Minibinder mutations against a GCN5-related N-acetyltransferase

The target is a GCN5-related N-acetyltransferase from Eubacteriales, possibly a single domain of it: MNIKLVHTISVEDYNDLRSGVGWETLENEQAQRGIENTYYLVAAIKDERTIGLTRVISDGGYIALIADVIVNPDYQGQGIGKMLVEDALTFIETHLGKDELMVMVNLMAAKGKEKFYEKCGLRVRPNNEAGAGMCLYFNKK

Starting binder: GEEIERRLEKLKEEVSSSDINFEEAEKLFFEFMDLQAEFNQQIGGRDPELKAKFKELKKAFHKKMLIILKREQKQ

The two are predicted to dock like this:
Amino acid sequence: MNIKLVHTISVEDYNDLRSGVGWETLENEQAQRGIENTYYLVAAIKDERTIGLTRVISDGGYIALIADVIVNPDYQGQGIGKMLVEDALTFIETHLGKDELMVMVNLMAAKGKEKFYEKCGLRVRPNNEAGAGMCLYFNKK
Amino acid sequence: GEEIERRLEKLKEEVSSSDINFEEAEKLFFEFMDLQAEFNQQIGGRDPELKAKFKELKKAFHKKMLIILKREQKQ
Repeated sequence: MNIKLVHTISVEDYNDLRSGVGWETLENEQAQRGIENTYYLVAAIKDERTIGLTRVISDGGYIALIADVIVNPDYQGQGIGKMLVEDALTFIETHLGKDELMVMVNLMAAKGKEKFYEKCGLRVRPNNEAGAGMCLYFNKK
Repeated sequence: GEEIERRLEKLKEEVSSSDINFEEAEKLFFEFMDLQAEFNQQIGGRDPELKAKFKELKKAFHKKMLIILKREQKQ
């Protein structure tokens, strides 16, 4: 019982998690807007520290994006990422997929994490039915 | 609409209480998320005023839950 799931995060902790895995920190107001407009957020607390995060971005319709799957490097390898992703998937199924409504769940896996997400039930792209994911950055430092 | 709006106002009052703890706030948060799902399914974007009220209350939940977390960590 040493991990507590909560549904908010401070901008400071969010950027600390990002920098801890080598990602750029975000401007405070941009990070705050993202946190406040996230459809569903779950963070992991251990030893009174925020050690992990994920976010579900959606408009409440049929599409959900799982983003910002981050676990503090000192706490990796302990199943925390799986716990966070499975919590998000359960939430999506029960709230967006209520009454057997179809929901498409997307994410962009970090390089080398494809098998992790396959074990959570997602399918890698490209495949026989779908093309690759696509991304673009504006103003990346 | 009117029933969903009444339930939303009740949640707004409950989350505003200064003495709720983390467990009470989490329970109210999931009640809010359930109500938002009902709103999305029954009304969606056809009531922009009510949609804005959901958005404002969600922001208030995030702020309140963060205050409660910090309070419990500062003992």

Every structure and binding effect described here is computed, not measured.

The first mutant, p.Phe22Tyr, comes out ahead of the starting binder in the prediction. Phe22, on binder helix 2, rests against target Lys4 and Val6. Tyrosine keeps the Val6 contact and hydrogen-bonds to the backbone of target His7, whose side chain also engages binder Glu26. These additions seem to outweigh losing the Lys4 packing and binder Glu72's salt bridge to that lysine. This mutant becomes the reference, the design on which further mutations are made and judged.

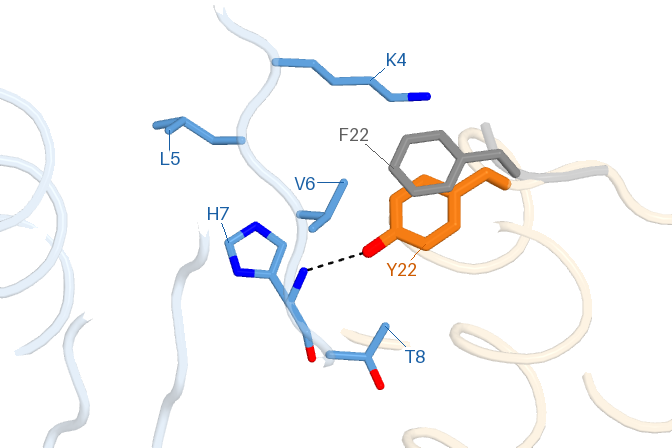
Binder p.Phe22Tyr beside target Lys4, Val6 and His7, with the old side chain gray, the new one orange and target residues blue. In every panel, a dashed line is a polar contact in that particular model; the description keeps to bonds found in a majority of the models.

With p.Lys59Arg, on helix 3, the prediction is essentially unchanged. Both long, positive side chains lie against target Glu36, and the reference keeps lysine.

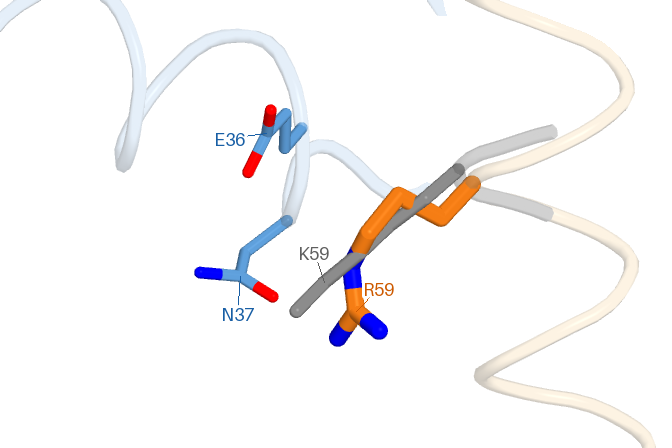
Binder p.Lys59Arg near target Glu36 and Asn37.

The calculation disfavors p.Leu66Gln. Leucine on helix 3 covers target loop residues Thr8, Ile9 and Ser10. Glutamine hydrogen-bonds to Thr8, and binder Glu72 regains its salt bridge, but the Ile9 contact goes. Nonpolar coverage of this loop appears to be worth more than the polar gains.

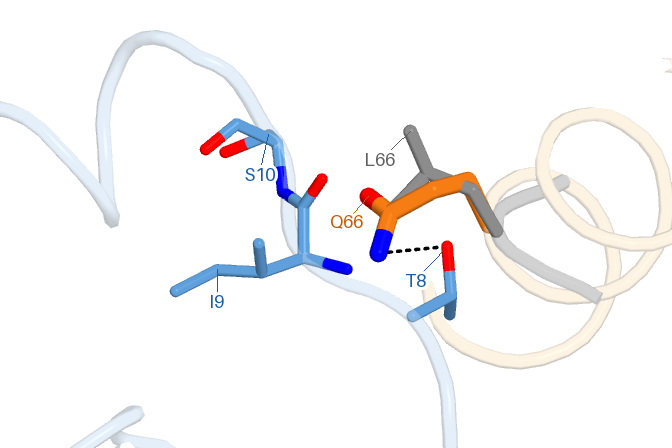
Binder p.Leu66Gln with target Thr8, Ile9 and Ser10.

The modelled interface deteriorates sharply with p.Asp34Thr/p.Met65Asn/p.Lys70Tyr. Thr34 lacks the aspartate's hydrogen bond to target His95. Asn65 only grazes target Thr8, where methionine lay against both His7 and Thr8, and binder His62 loses its backbone hydrogen bond to Thr8. Tyr70 adds hydrogen bonds to target Ser10 and Asp13, apparently too little to compensate.

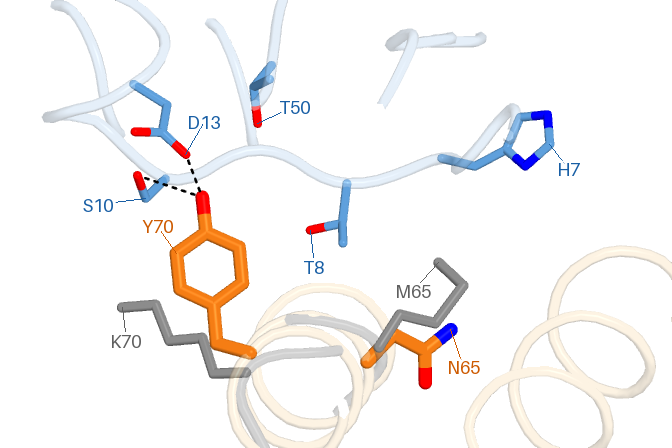
Binder p.Lys70Tyr and p.Met65Asn with target His7, Thr8, Ser10 and Asp13.

Mutant p.Tyr22Arg is less likely to bind, by the model. Arginine gives up the contacts with target Val6 and the His7 backbone and settles next to target Lys4, where the like charges probably repel. Binder Leu66 also leaves target Ile9, although binder Leu69 and Gln73 pick up target Ile45 and Glu48.

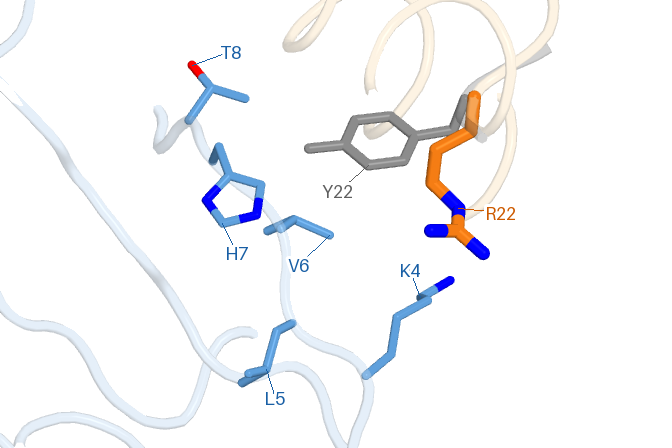
Binder p.Tyr22Arg beside target Lys4, Val6 and His7.

Next, p.Glu26Met/p.Phe30Val/p.Ala37Val falls far behind in the prediction, with no reliable placement on the target. In the reference, Glu26 hydrogen-bonds to target His7, Phe30 fits against target His7, Tyr40 and Phe91, and Ala37 only brushes target His95. Removing both a polar partner and an aromatic ring from around His7 is a plausible cause.

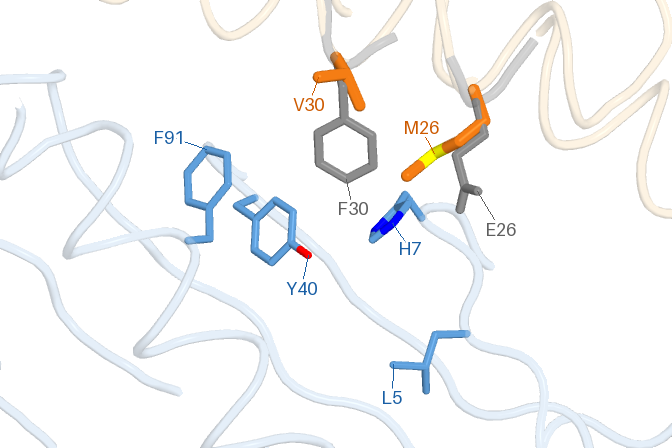
Binder p.Glu26Met and p.Phe30Val near target His7, Tyr40 and Phe91.

The calculation strongly disfavors p.Phe30Ala/p.Lys55Leu/p.Leu69Gln and finds no convincing bound arrangement. Alanine is too small to replace the Phe30 ring, and glutamine is polar where Leu69 met target Val6. Lys55 had only a glancing contact with target Asn37, so the other two mutations are likelier culprits.

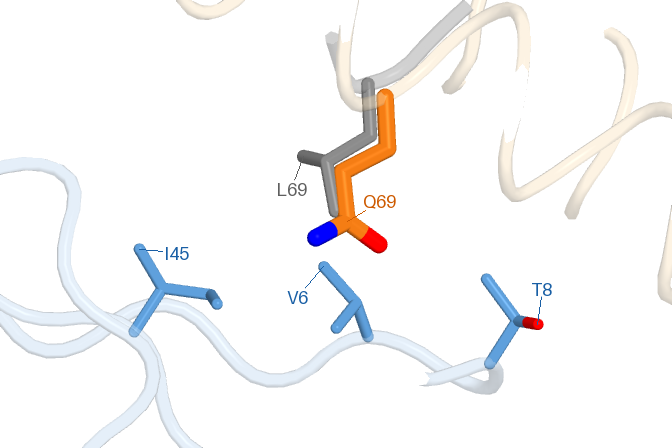
Binder p.Leu69Gln near target Val6, Thr8 and Ile45.

By the model, p.Tyr22Ile/p.Gln36Glu/p.Leu66Phe is much less likely to bind, and its position on the target is uncertain. Isoleucine cannot make Tyr22's hydrogen bond, glutamate adds a charge where Gln36 skimmed target Tyr39, and phenylalanine may crowd the target loop at Thr8 to Ser10. Their effects cannot be separated.

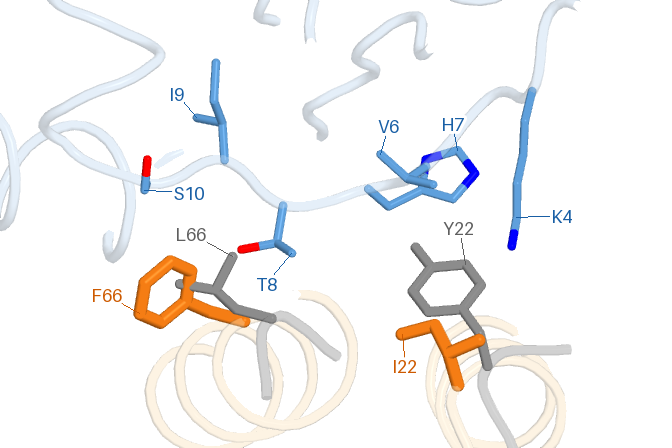
Binder p.Leu66Phe and p.Tyr22Ile along target Val6 to Ser10.

For p.Phe29Gln/p.Gln36Leu/p.Met65Tyr, the prediction drops steeply and gives no dependable complex. Gln36 is peripheral, but Phe29 and Met65 both lean on target His7. Making one polar and the other bulkier and more rigid may spoil the fit around that histidine.

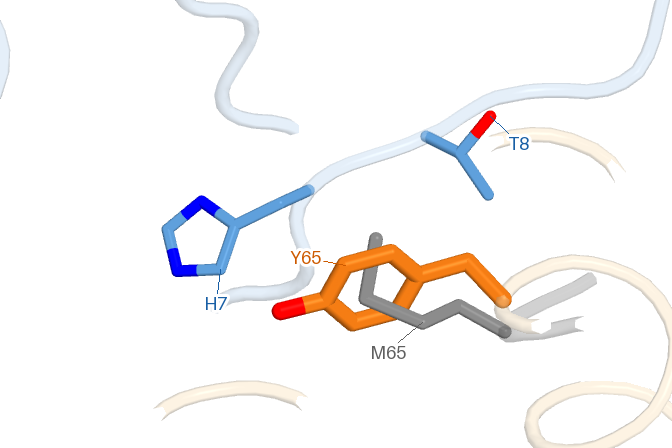
Binder p.Met65Tyr near target His7 and Thr8.

The calculation is indifferent to p.Gln41Val. Glutamine on helix 2 hardly reaches target Lys98, Asp99 and Leu101, and valine is similarly remote. Binder Ala37 gains contact with target His95 without evident benefit, and the reference stands.

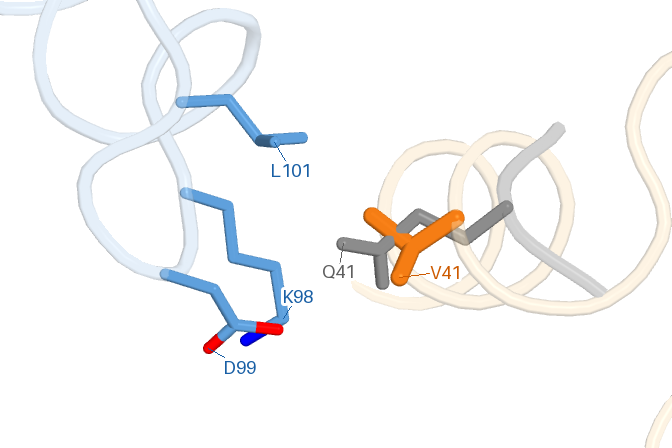
Binder p.Gln41Val near target Lys98, Asp99 and Leu101.

Mutant p.Phe30Glu comes out behind in the prediction. Phenylalanine nestles among target His7, Tyr40 and Phe91, whereas glutamate holds no lasting contact. This single mutation shows that the position matters, presumably because a cluster of rings suits another ring better than a carboxylate.

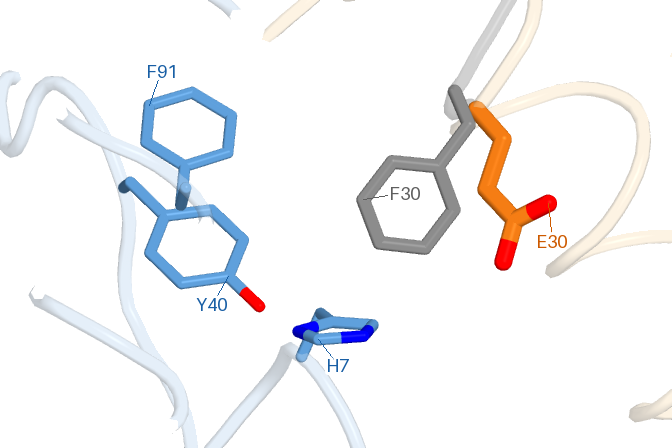
Binder p.Phe30Glu with target His7, Tyr40 and Phe91.

With p.Tyr22Met/p.Asp34Ser/p.Leu69Asp, the modelled interface deteriorates badly. Met22 and Asp69 scarcely meet target Val6, which both original residues covered, and the hydrogen bonds from position 22 to target His7 and from position 34 to target His95 disappear. Binder Glu72's salt bridge to target Lys4 returns but does not offset these combined losses.

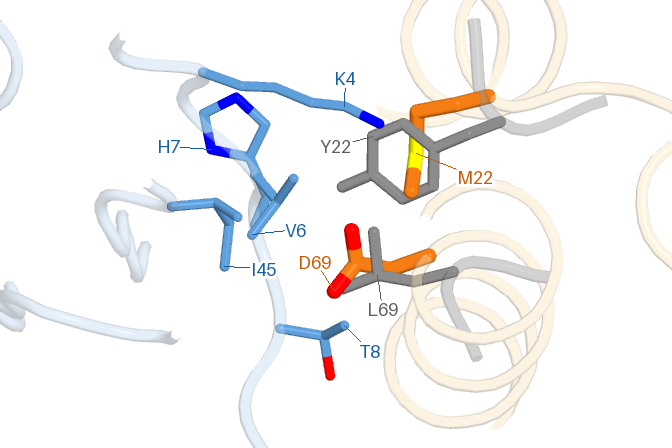
Binder p.Tyr22Met and p.Leu69Asp around target Val6, His7 and Ile45.

The model rates p.Met33Ile/p.Leu69Phe/p.Lys70Val as far less likely to bind. Ile33 keeps target Phe91 but trades Tyr39 for His95, and binder Lys58 loses its hydrogen bond to the Tyr39 backbone. Phe69 keeps target Val6 and adds Ile45, while Val70 drops a faint contact with target Ser10. Loosening around Tyr39 may contribute, but the contacts do not fully explain so large a fall.

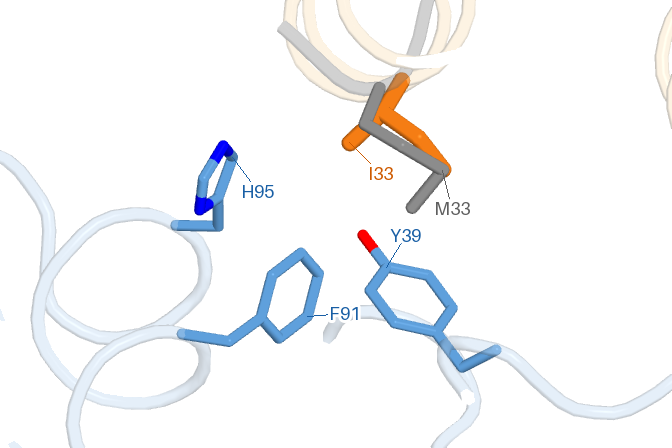
Binder p.Met33Ile with target Tyr39, Phe91 and His95.

With p.Lys59Arg/p.His62Tyr/p.Lys63Arg, the modelled interface improves. Arg59 stays against target Glu36 and adds a hydrogen bond to Asn37. Tyr62 gives up histidine's hydrogen bond to the target His7 backbone, but lies against His7 and Glu36 and bonds to the backbone of target Thr38 and Tyr39, while its own backbone still holds Thr8. Arg63 forms a salt bridge with target Glu36, where lysine had no stable partner. Since p.Lys59Arg alone was neutral, the gain probably involves position 62, position 63 or the combination. All three mutations enter the reference.

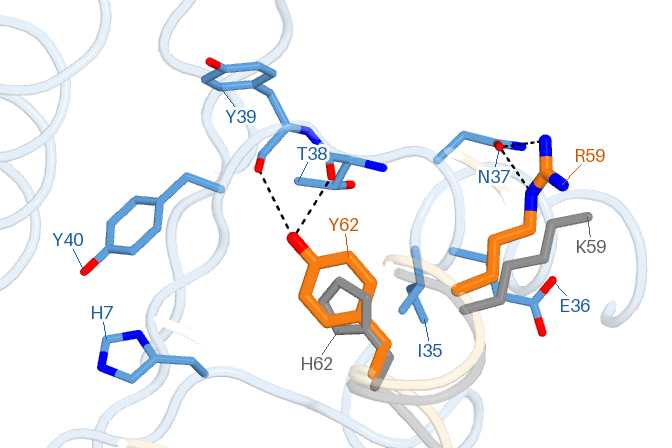
Binder p.His62Tyr and p.Lys59Arg with target His7 and Glu36 to Tyr39.

Mutant p.Gln41Arg finishes level with the new reference in the prediction. Gln41 now hydrogen-bonds to target Asp99. Arginine turns this into a salt bridge but also approaches target Lys98, so attraction and repulsion may cancel. Glutamine stays.

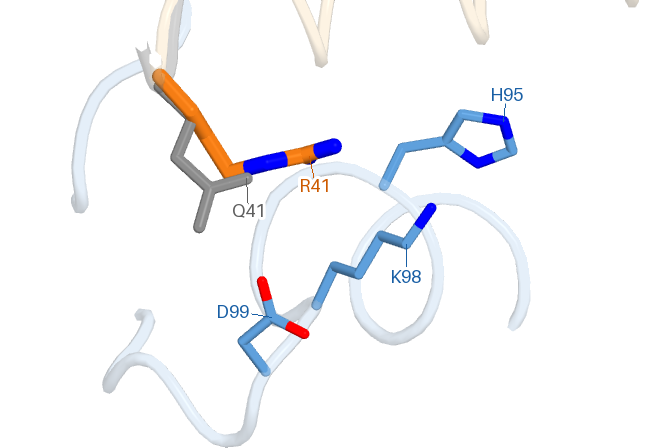
Binder p.Gln41Arg near target His95, Lys98 and Asp99.

The calculation disfavors p.Phe30Tyr/p.Met33Phe/p.Gln73Lys. Tyr30 hydrogen-bonds to target His7 and Tyr40 but leaves Phe91, Phe33 adds contact with target Tyr40, and Lys73 bonds to the target Glu48 backbone. Meanwhile, binder Phe29 loses target Tyr40, and the hydrogen bonds from binder Asp34 to His95 and from binder Tyr62 to Tyr39 break. The bulkier residues on helix 2 may gain contacts at their neighbors' expense.

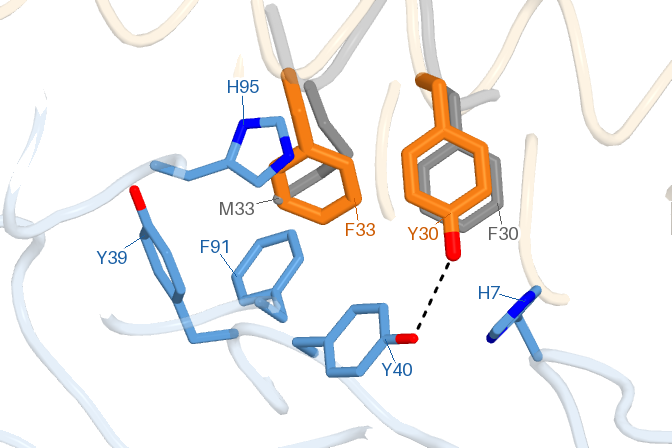
Binder p.Phe30Tyr and p.Met33Phe among target His7, Tyr39, Tyr40 and Phe91.

Mutant p.Tyr62Gln/p.Met65Arg/p.Lys70Glu trails by a wide margin in the prediction, without a trustworthy binding mode. It removes the Tyr62 ring and puts a charge where Met65 covered target His7 and Thr8. It also reverses the charge of Lys70, which forms a salt bridge with target Asp13 in this reference. Any of these could be responsible.

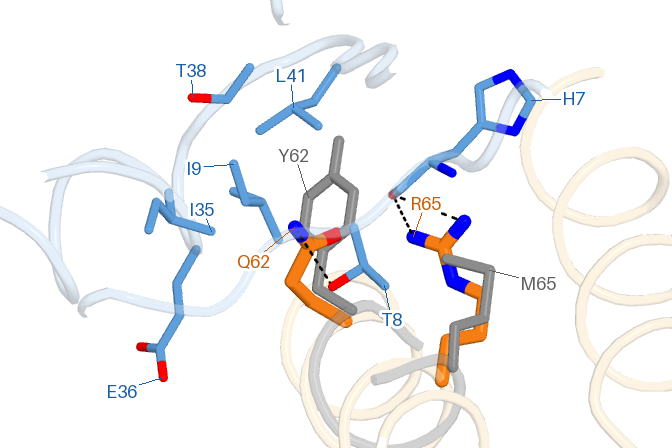
Binder p.Tyr62Gln and p.Met65Arg near target His7, Thr8, Glu36 and Thr38.

The modelled interface fares about the same with p.Glu26Asp. The shorter acid no longer lies against target His7 but still hydrogen-bonds to it, suggesting that the bond matters more than side-chain length. The reference keeps glutamate.

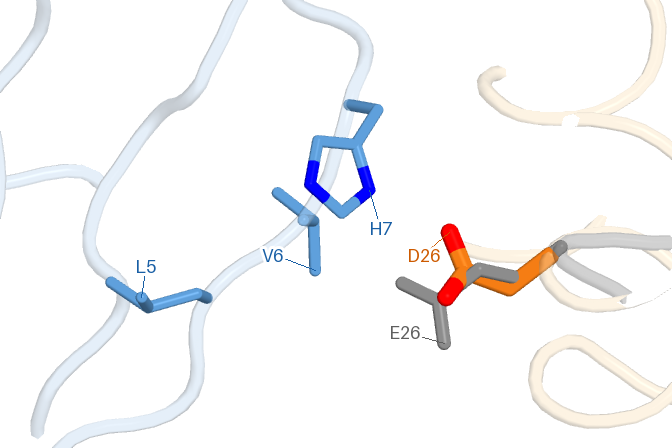
Binder p.Glu26Asp near target Leu5, Val6 and His7.

The best design overall is p.Phe22Tyr/p.Lys59Arg/p.His62Tyr/p.Lys63Arg, which comes out far ahead of the start and has a confidently predicted interface: GEEIERRLEKLKEEVSSSDINYEEAEKLFFEFMDLQAEFNQQIGGRDPELKAKFKELKRAFYRKMLIILKREQKQ

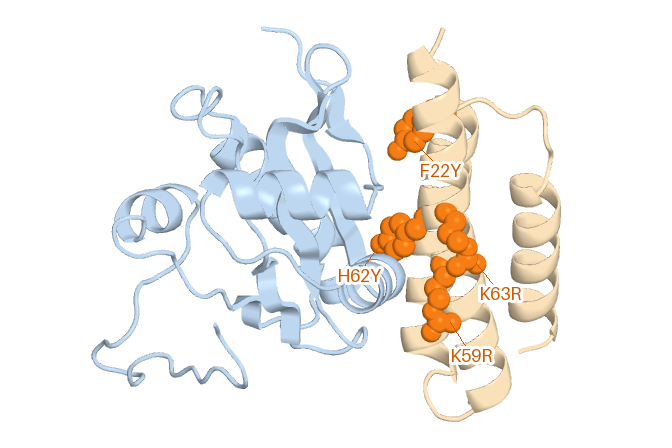
The final complex, with the target pale blue, the binder pale orange and side chains that differ from the start as orange spheres.

For this target, the predictions favor a binder whose helices 2 and 3 enclose the stretch from Val6 to Ser10 and the neighboring aromatic patch. The clearest preferences are tyrosine at binder position 22, covering target Val6 and bonding to the His7 backbone, phenylalanine at 30, against target His7, Tyr40 and Phe91, and leucine at 66, over the target loop. Either acid serves at 26. Tyr62, Arg59 and Arg63 are favored as a set around target Glu36 to Tyr39. Binder Phe29, Met33, Met65 and Leu69 supply nonpolar packing, and Asp34 and Lys70 pair with target His95 and Asp13, though these six were only changed in combinations. Position 41 is tolerant.

The predictions argue against arginine at binder position 22, close to target Lys4, and against small, polar or charged replacements for the nonpolar packing residues. Extra bulk or a new hydrogen bond is generally not favored when it costs existing contacts.